# Fitting a minibinder to a helical repressor surface

The target, a metal sensitive transcriptional repressor from Deinococci, poses a problem of mixed chemistry. Its helices present a cluster of arginines alongside glutamines, small hydroxyl-bearing residues and a few hydrophobic groups. A binder has to cover this surface while compensating for the water it strips from polar atoms. All structures and binding outcomes here are computed, and none is measured experimentally.

Target sequence: MPVADHQAEKTRILNRLRRLEGQIRGLQKMVEDDKNCVDVMTQLASAKSALDATGDVILETYLTLCQARGDTPTDLMRLLKLAR

Starting minibinder, 93 residues: SGENVLKVNLDGGESAEEIVEKFKEAKEAGEDVAFYINIVDANGENKLVDIFTATKEQLEKLAEDIKEAAKKEDEEYKEFAEAAIEIIEEKLQ

A model of the two together, with the target as the first chain:
Amino acid sequence: MPVADHQAEKTRILNRLRRLEGQIRGLQKMVEDDKNCVDVMTQLASAKSALDATGDVILETYLTLCQARGDTPTDLMRLLKLAR
Amino acid sequence: SGENVLKVNLDGGESAEEIVEKFKEAKEAGEDVAFYINIVDANGENKLVDIFTATKEQLEKLAEDIKEAAKKEDEEYKEFAEAAIEIIEEKLQ
Repeated sequence: MPVADHQAEKTRILNRLRRLEGQIRGLQKMVEDDKNCVDVMTQLASAKSALDATGDVILETYLTLCQARGDTPTDLMRLLKLAR
Repeated sequence: SGENVLKVNLDGGESAEEIVEKFKEAKEAGEDVAFYINIVDANGENKLVDIFTATKEQLEKLAEDIKEAAKKEDEEYKEFAEAAIEIIEEKLQ
């Protein structure tokens, strides 16, 4: 399989993780600055949503790779269970 | 009721279409809905804005920040950015 195809999906995942890192740093700053609880919990919820969405992209990426390789149904089920 | 919270995360799992759909749902739910846009700007600074309570100046600044952040990002992010800007511009009307 060409490295370029996998590299594009890896870049997509890394971009999402980099932005999530910024959201976590934002949450840290909000706690340090004693921001009000609604703003803190909203930022936390937003970061959790971004993490879940990144997980969906990771799952999609590796499910597609497993299917292209002809991996067994057992391997696909294990991957789906980990994503839960 | 005023406890519904919808979030748009430009780095989240929402497609541009889902973001627009969530905004339409928020408008139909009425004034009691909070609708947050969360971005990490071009300088790496996180911003969280509730567009239903934000001032006109805050919304204009947010739209500018999104445009600037999008210049450095991939096509997936640019699609989110366009949808978010569209929502902000509609709110400014």

## The binder's sheet and neighboring positions

The first variant changes the binder by E14->N, N46->R and E76->W. E14 has no steady target contact. N46 rests against target Q23 and G26 and hydrogen-bonds to Q43, while E76 forms salt bridges with target R12 and R16. With these changes introduced, predicted affinity falls. No reliable pose emerges, but removing acids and adding an arginine may be costly against an arginine-rich site.

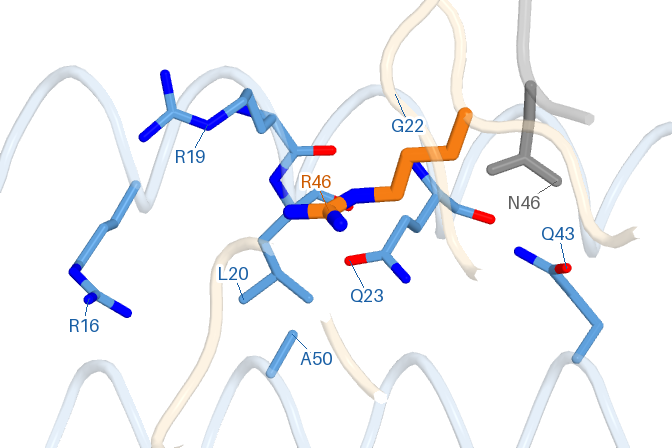
N46->R, overlaid on the earlier pose near target G22, Q23 and Q43, with the old side chain gray, the new one orange and target residues blue. These views use one predicted model apiece and draw its polar contacts as dashes; the text counts only contacts that most of the models share.

Next come G12->N, Y36->F and L48->E. Binder G12 grazes target A50 and A53, and both Y36 and L48 lie against target T42. The combination compromises predicted affinity, and the binder has no dependable placement. Putting a charge where leucine packs is one possible cause, though the changes cannot be separated.

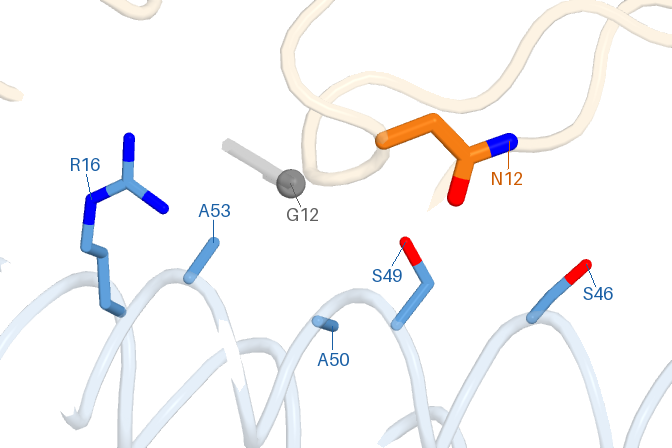
G12->N beside target S49, A50 and A53.

K7->I, N9->L and Y36->G alter adjacent binder strands. K7 touches target A45 and S46, N9 hydrogen-bonds to the backbone of target S46, and Y36 covers target T42. It would seem that these changes leave modelled affinity lower. The pose is uncertain, but leucine cannot make asparagine's side-chain hydrogen bond and glycine leaves no side chain to pack, so either could contribute.

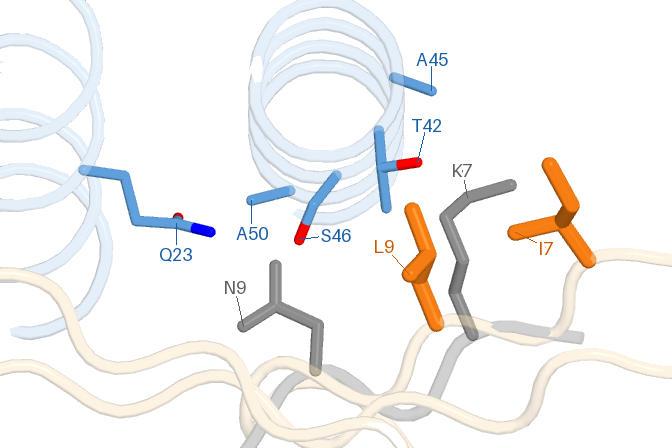
N9->L and K7->I, overlaid on the earlier pose near target A45 and S46.

## Around the target's arginine cluster

The next variant combines N38->H, D74->Y and E76->W. Binder N38 hydrogen-bonds to target S46, D74 to target N15, and E76 pairs with target R12 and R16. Relative to the best design so far, the effect is to reduce predicted binding. No trustworthy pose results. Replacing acids with bulky aromatics plausibly weakens attraction to the arginines.

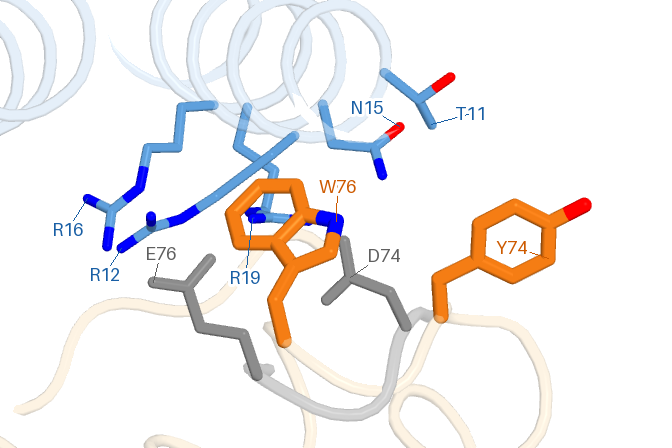
E76->W and D74->Y, overlaid on the earlier pose near target R12, N15 and R16.

D74->Y and E76->N again replace the binder's partners for target N15, R12 and R16. When it comes to this pair, computed binding gets worse, with no settled pose. Asparagine is small, so lost charge fits both this variant and the previous one better than bulk at position 76 does, although their shared tyrosine could also be responsible.

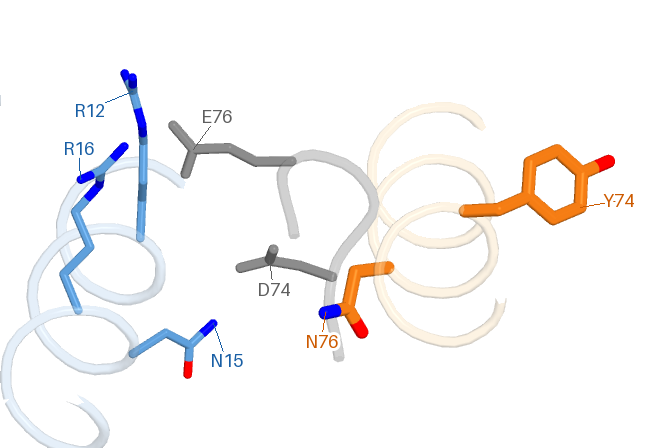
D74->Y and E76->N, overlaid on the earlier pose near target R12, N15 and R16.

L48->T, E76->D and Y77->Q affect the binder's contacts with target T42, the R12 and R16 pair, and R19, respectively. For this variant, predicted affinity declines, and the pose is unresolved. The charge is preserved, so the cause may be aspartate's shorter reach or the loss of leucine and tyrosine packing.

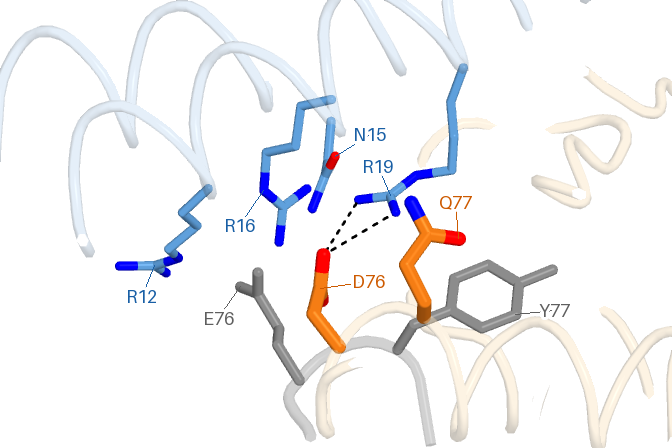
E76->D and Y77->Q facing target R12, R16 and R19.

D74->V replaces the binder residue bonded to target N15, and F80->N replaces one with no steady target contact. With both introduced, modelled affinity falls. There is no reliable pose to inspect. Another acid is gone, and losing the phenylalanine might also disturb the binder's own helix packing.

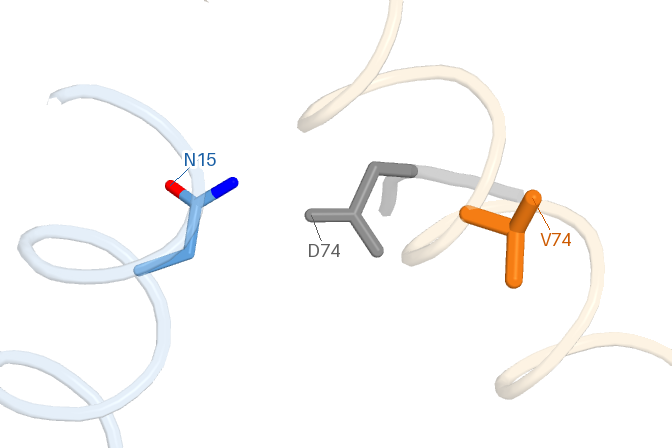
D74->V, overlaid on the earlier pose beside target N15.

## The rim of the interface

Still working from the starting design, the next variant carries E3->L, E25->A and I39->F. None of these binder residues steadily touches the target. The combination boosts predicted affinity and is carried forward. L3 now brushes target V38, while A25 and F39 make no steady contact. Elsewhere, binder N38 gains a hydrogen bond to target Q23 and E73 settles against target R19, while D11 stops packing against target R16 and D74 loses its bond to target N15. A nonpolar neighbor may suit V38, but these contacts do not clearly explain the gain.

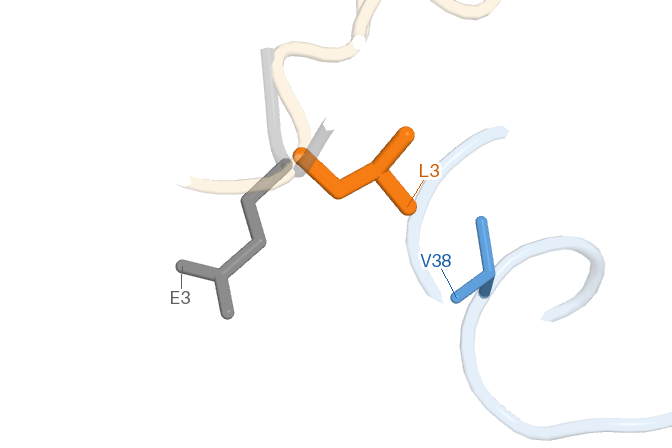
E3->L beside target V38, with the old binder overlaid on the new pose.

L3->F and G44->S change binder residues in light contact, L3 with target V38 and G44 with target G22 and R25. The pair appears to leave predicted affinity lower. S44 makes a backbone hydrogen bond with target R25, but F3 has no steady contact and binder N46 no longer packs against target Q23. The lost packing may outweigh the new bond.

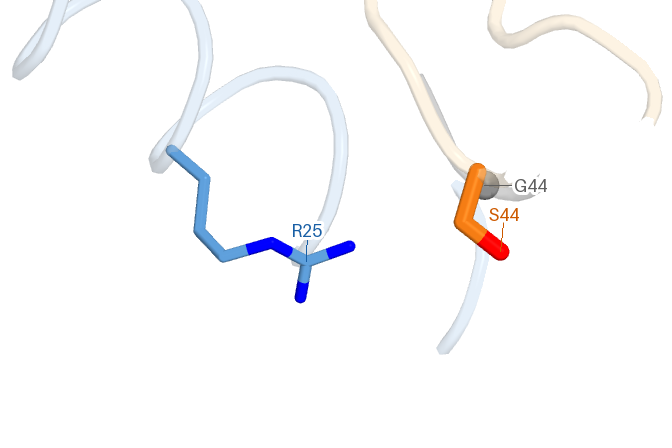
G44->S beside target R25.

## The sheet over the target's helices

K7->V replaces the binder lysine lying against target A45 and S46, and A34->K lengthens a residue with no steady contact. What this variant does to predicted binding is improve it, and both changes stay. V7 meets target T42 and S46, and K34 reaches target V38. Binder V40 gains packing against target Q23 as N38 loses its bond to that residue. Valine favors strands and may fit this uncharged patch more snugly, though K34 could equally contribute.

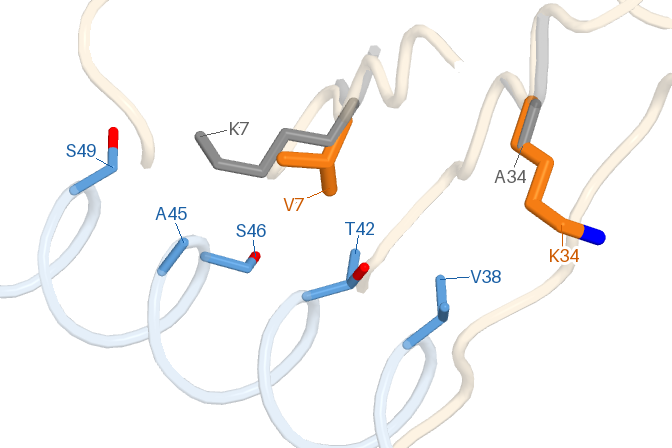
K7->V and A34->K against target V38, T42 and S46.

V7->N, N46->Y and L48->Y follow. Binder V7 covers target T42 and S46, N46 meets target Q23, G26 and Q43, and L48 now lies against target M30, D39, T42 and Q43. For this variant, predicted affinity declines sharply. N7 hydrogen-bonds to the backbone of target T42, and Y46 to target Q23 and Q43. However, Y48 retains only target M30 and Q43, and binder N38 and V40 lose packing against target S46 and Q23, respectively. The larger rings may spoil a close fit that added hydrogen bonds cannot restore.

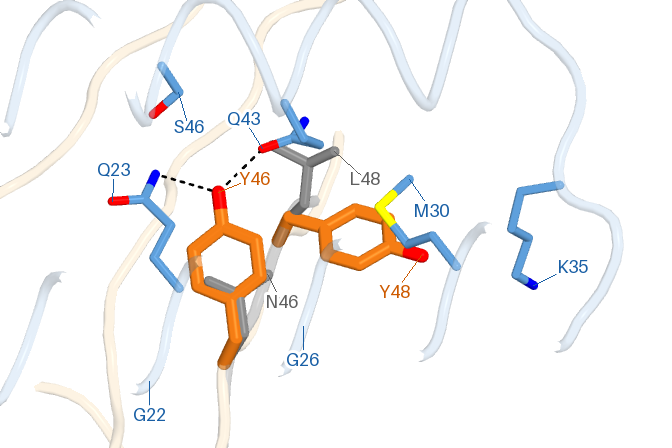
N46->Y and L48->Y among target Q23, G26, M30 and Q43.

Another variant combines V7->D, Y36->P and V40->T. Binder V7 touches target T42 and S46, Y36 touches target T42 and hydrogen-bonds to D39, and V40 sits against target R19, G22 and Q23. With these changes introduced, computed affinity falls steeply, leaving no credible pose. Proline can disrupt a strand, and the other changes put polar groups into packed positions, so several causes are plausible.

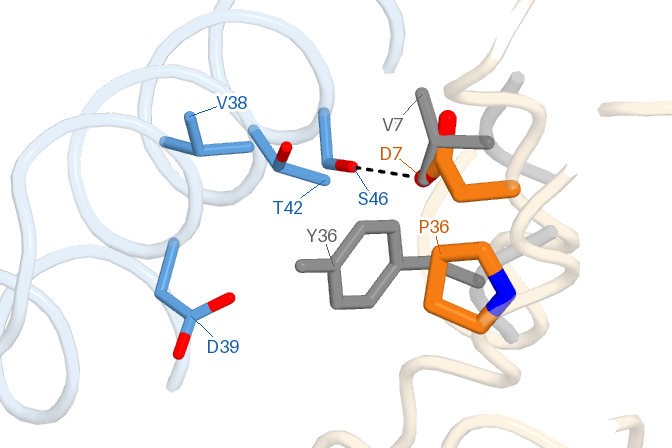
V7->D and Y36->P near target D39, T42 and S46.

Next are I19->M, Y36->F and N43->D. Of these binder residues, only Y36 steadily contacts the target, at D39 and T42. The combination boosts predicted affinity and becomes the best design so far. F36 gives up the hydrogen bond and lies against target V38 and T42, while M19 and D43 make no steady contact. The ring seems to matter more than its hydroxyl, but indirect effects of the other changes, including the added negative charge, remain possible.

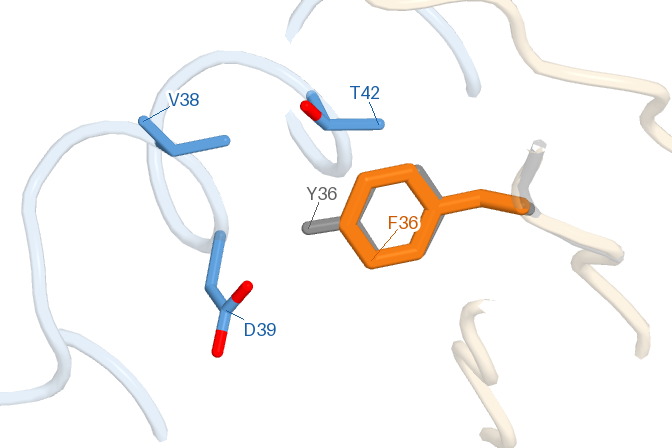
Y36->F against target V38, D39 and T42.

L3->I, V7->N and N38->T come together next. Binder L3 rests on target V38, V7 on target T42 and S46, and N38 hydrogen-bonds to target Q43 and S46. It would seem that this leaves modelled affinity far lower. I3 only skims V38, N7 keeps T42, and T38 bonds only to Q43. Binder N9 trades a hydrogen bond to target S46 for packing, while V5 and L48 lose target T42. The fit around T42 and S46 probably loosens. V7->N has now appeared twice with a large loss, though never alone.

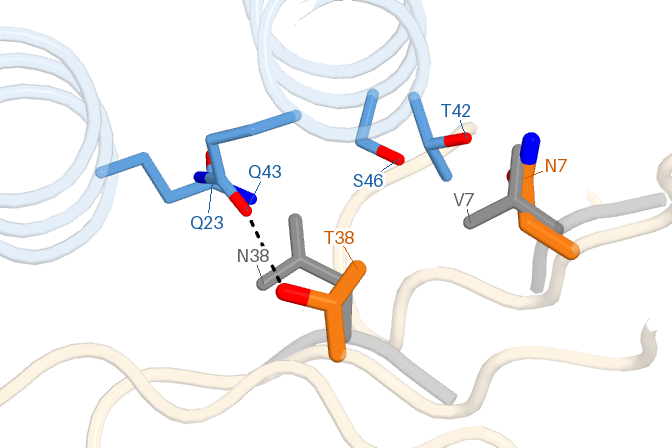
N38->T and V7->N near target T42, Q43 and S46.

N38->Y and L48->N replace the binder's amide bonded to target Q43 and S46 and its leucine against target M30, D39, T42 and Q43. Relative to the best design so far, this greatly reduces predicted binding. No dependable pose remains. Tyrosine may be too large for the hydrogen-bonding site, and asparagine may be too polar to replace leucine.

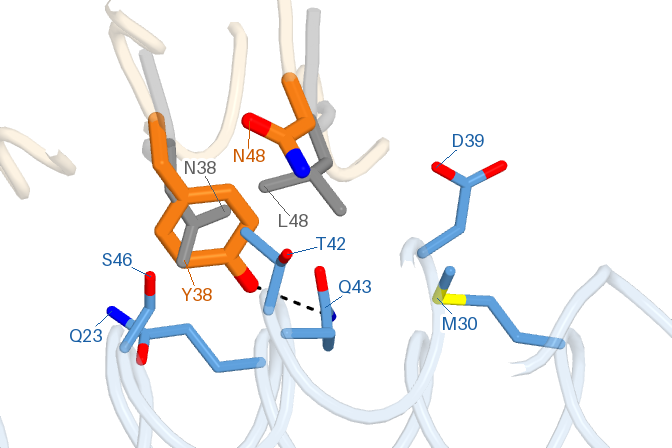
N38->Y and L48->N near target M30, T42, Q43 and S46.

V5->I, F36->I and V40->F exchange one hydrophobic side chain for another. Binder V5 touches target T42, F36 covers target V38 and T42, and V40 meets target R19, G22 and Q23. When it comes to these swaps, predicted binding gets much worse, and the binder cannot be placed reliably. Shape probably matters as well as hydrophobicity: F40 could crowd the target helix at G22, and I36 lacks the ring's broad face.

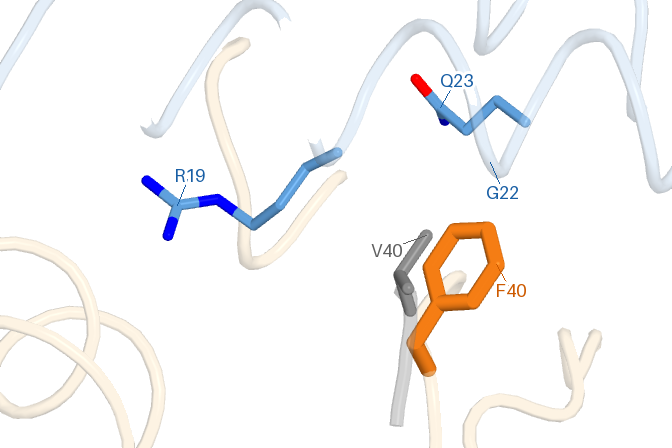
V40->F facing target R19, G22 and Q23.

## The whole interface

The best design overall carries E3->L, K7->V, I19->M, E25->A, A34->K, Y36->F, I39->F and N43->D. It is predicted to bind far better than the start, with a confidently modelled interface.

Final sequence: SGLNVLVVNLDGGESAEEMVEKFKAAKEAGEDVKFFINFVDADGENKLVDIFTATKEQLEKLAEDIKEAAKKEDEEYKEFAEAAIEIIEEKLQ

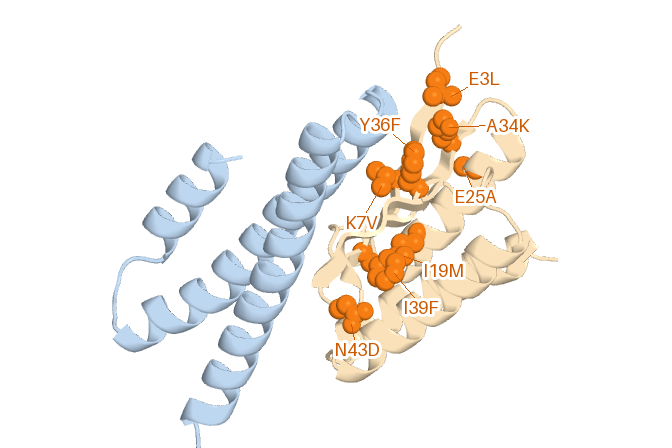
The final complex, with the target pale blue, the binder pale orange and side chains that differ from the start shown as orange spheres.

The predictions favor a binder that matches each zone of this target, although grouped changes leave individual contributions uncertain. Around target V38 and T42, they favor nonpolar packing from binder L3, V5, V7, F36 and L48, joined by the long side chain of K34. Compact binder V40 suits the helix surface at target G22.

Around target Q23, Q43 and S46, they favor small hydrogen-bonding amides at binder N9, N38 and N46. At the arginine cluster, they favor acids: binder D11 pairs with target R19, E73 with target R18 and R19, and E76 with target R12 and R16. Binder Y77 adds aromatic packing against R19.

The predictions argue against stripping acids near the arginines, placing polar side chains at binder positions 7 and 48, losing the ring at 36, or adding large rings at 38, 40 and 46. Where a variant adds hydrogen bonds but loses packing across the sheet, predicted binding is weaker.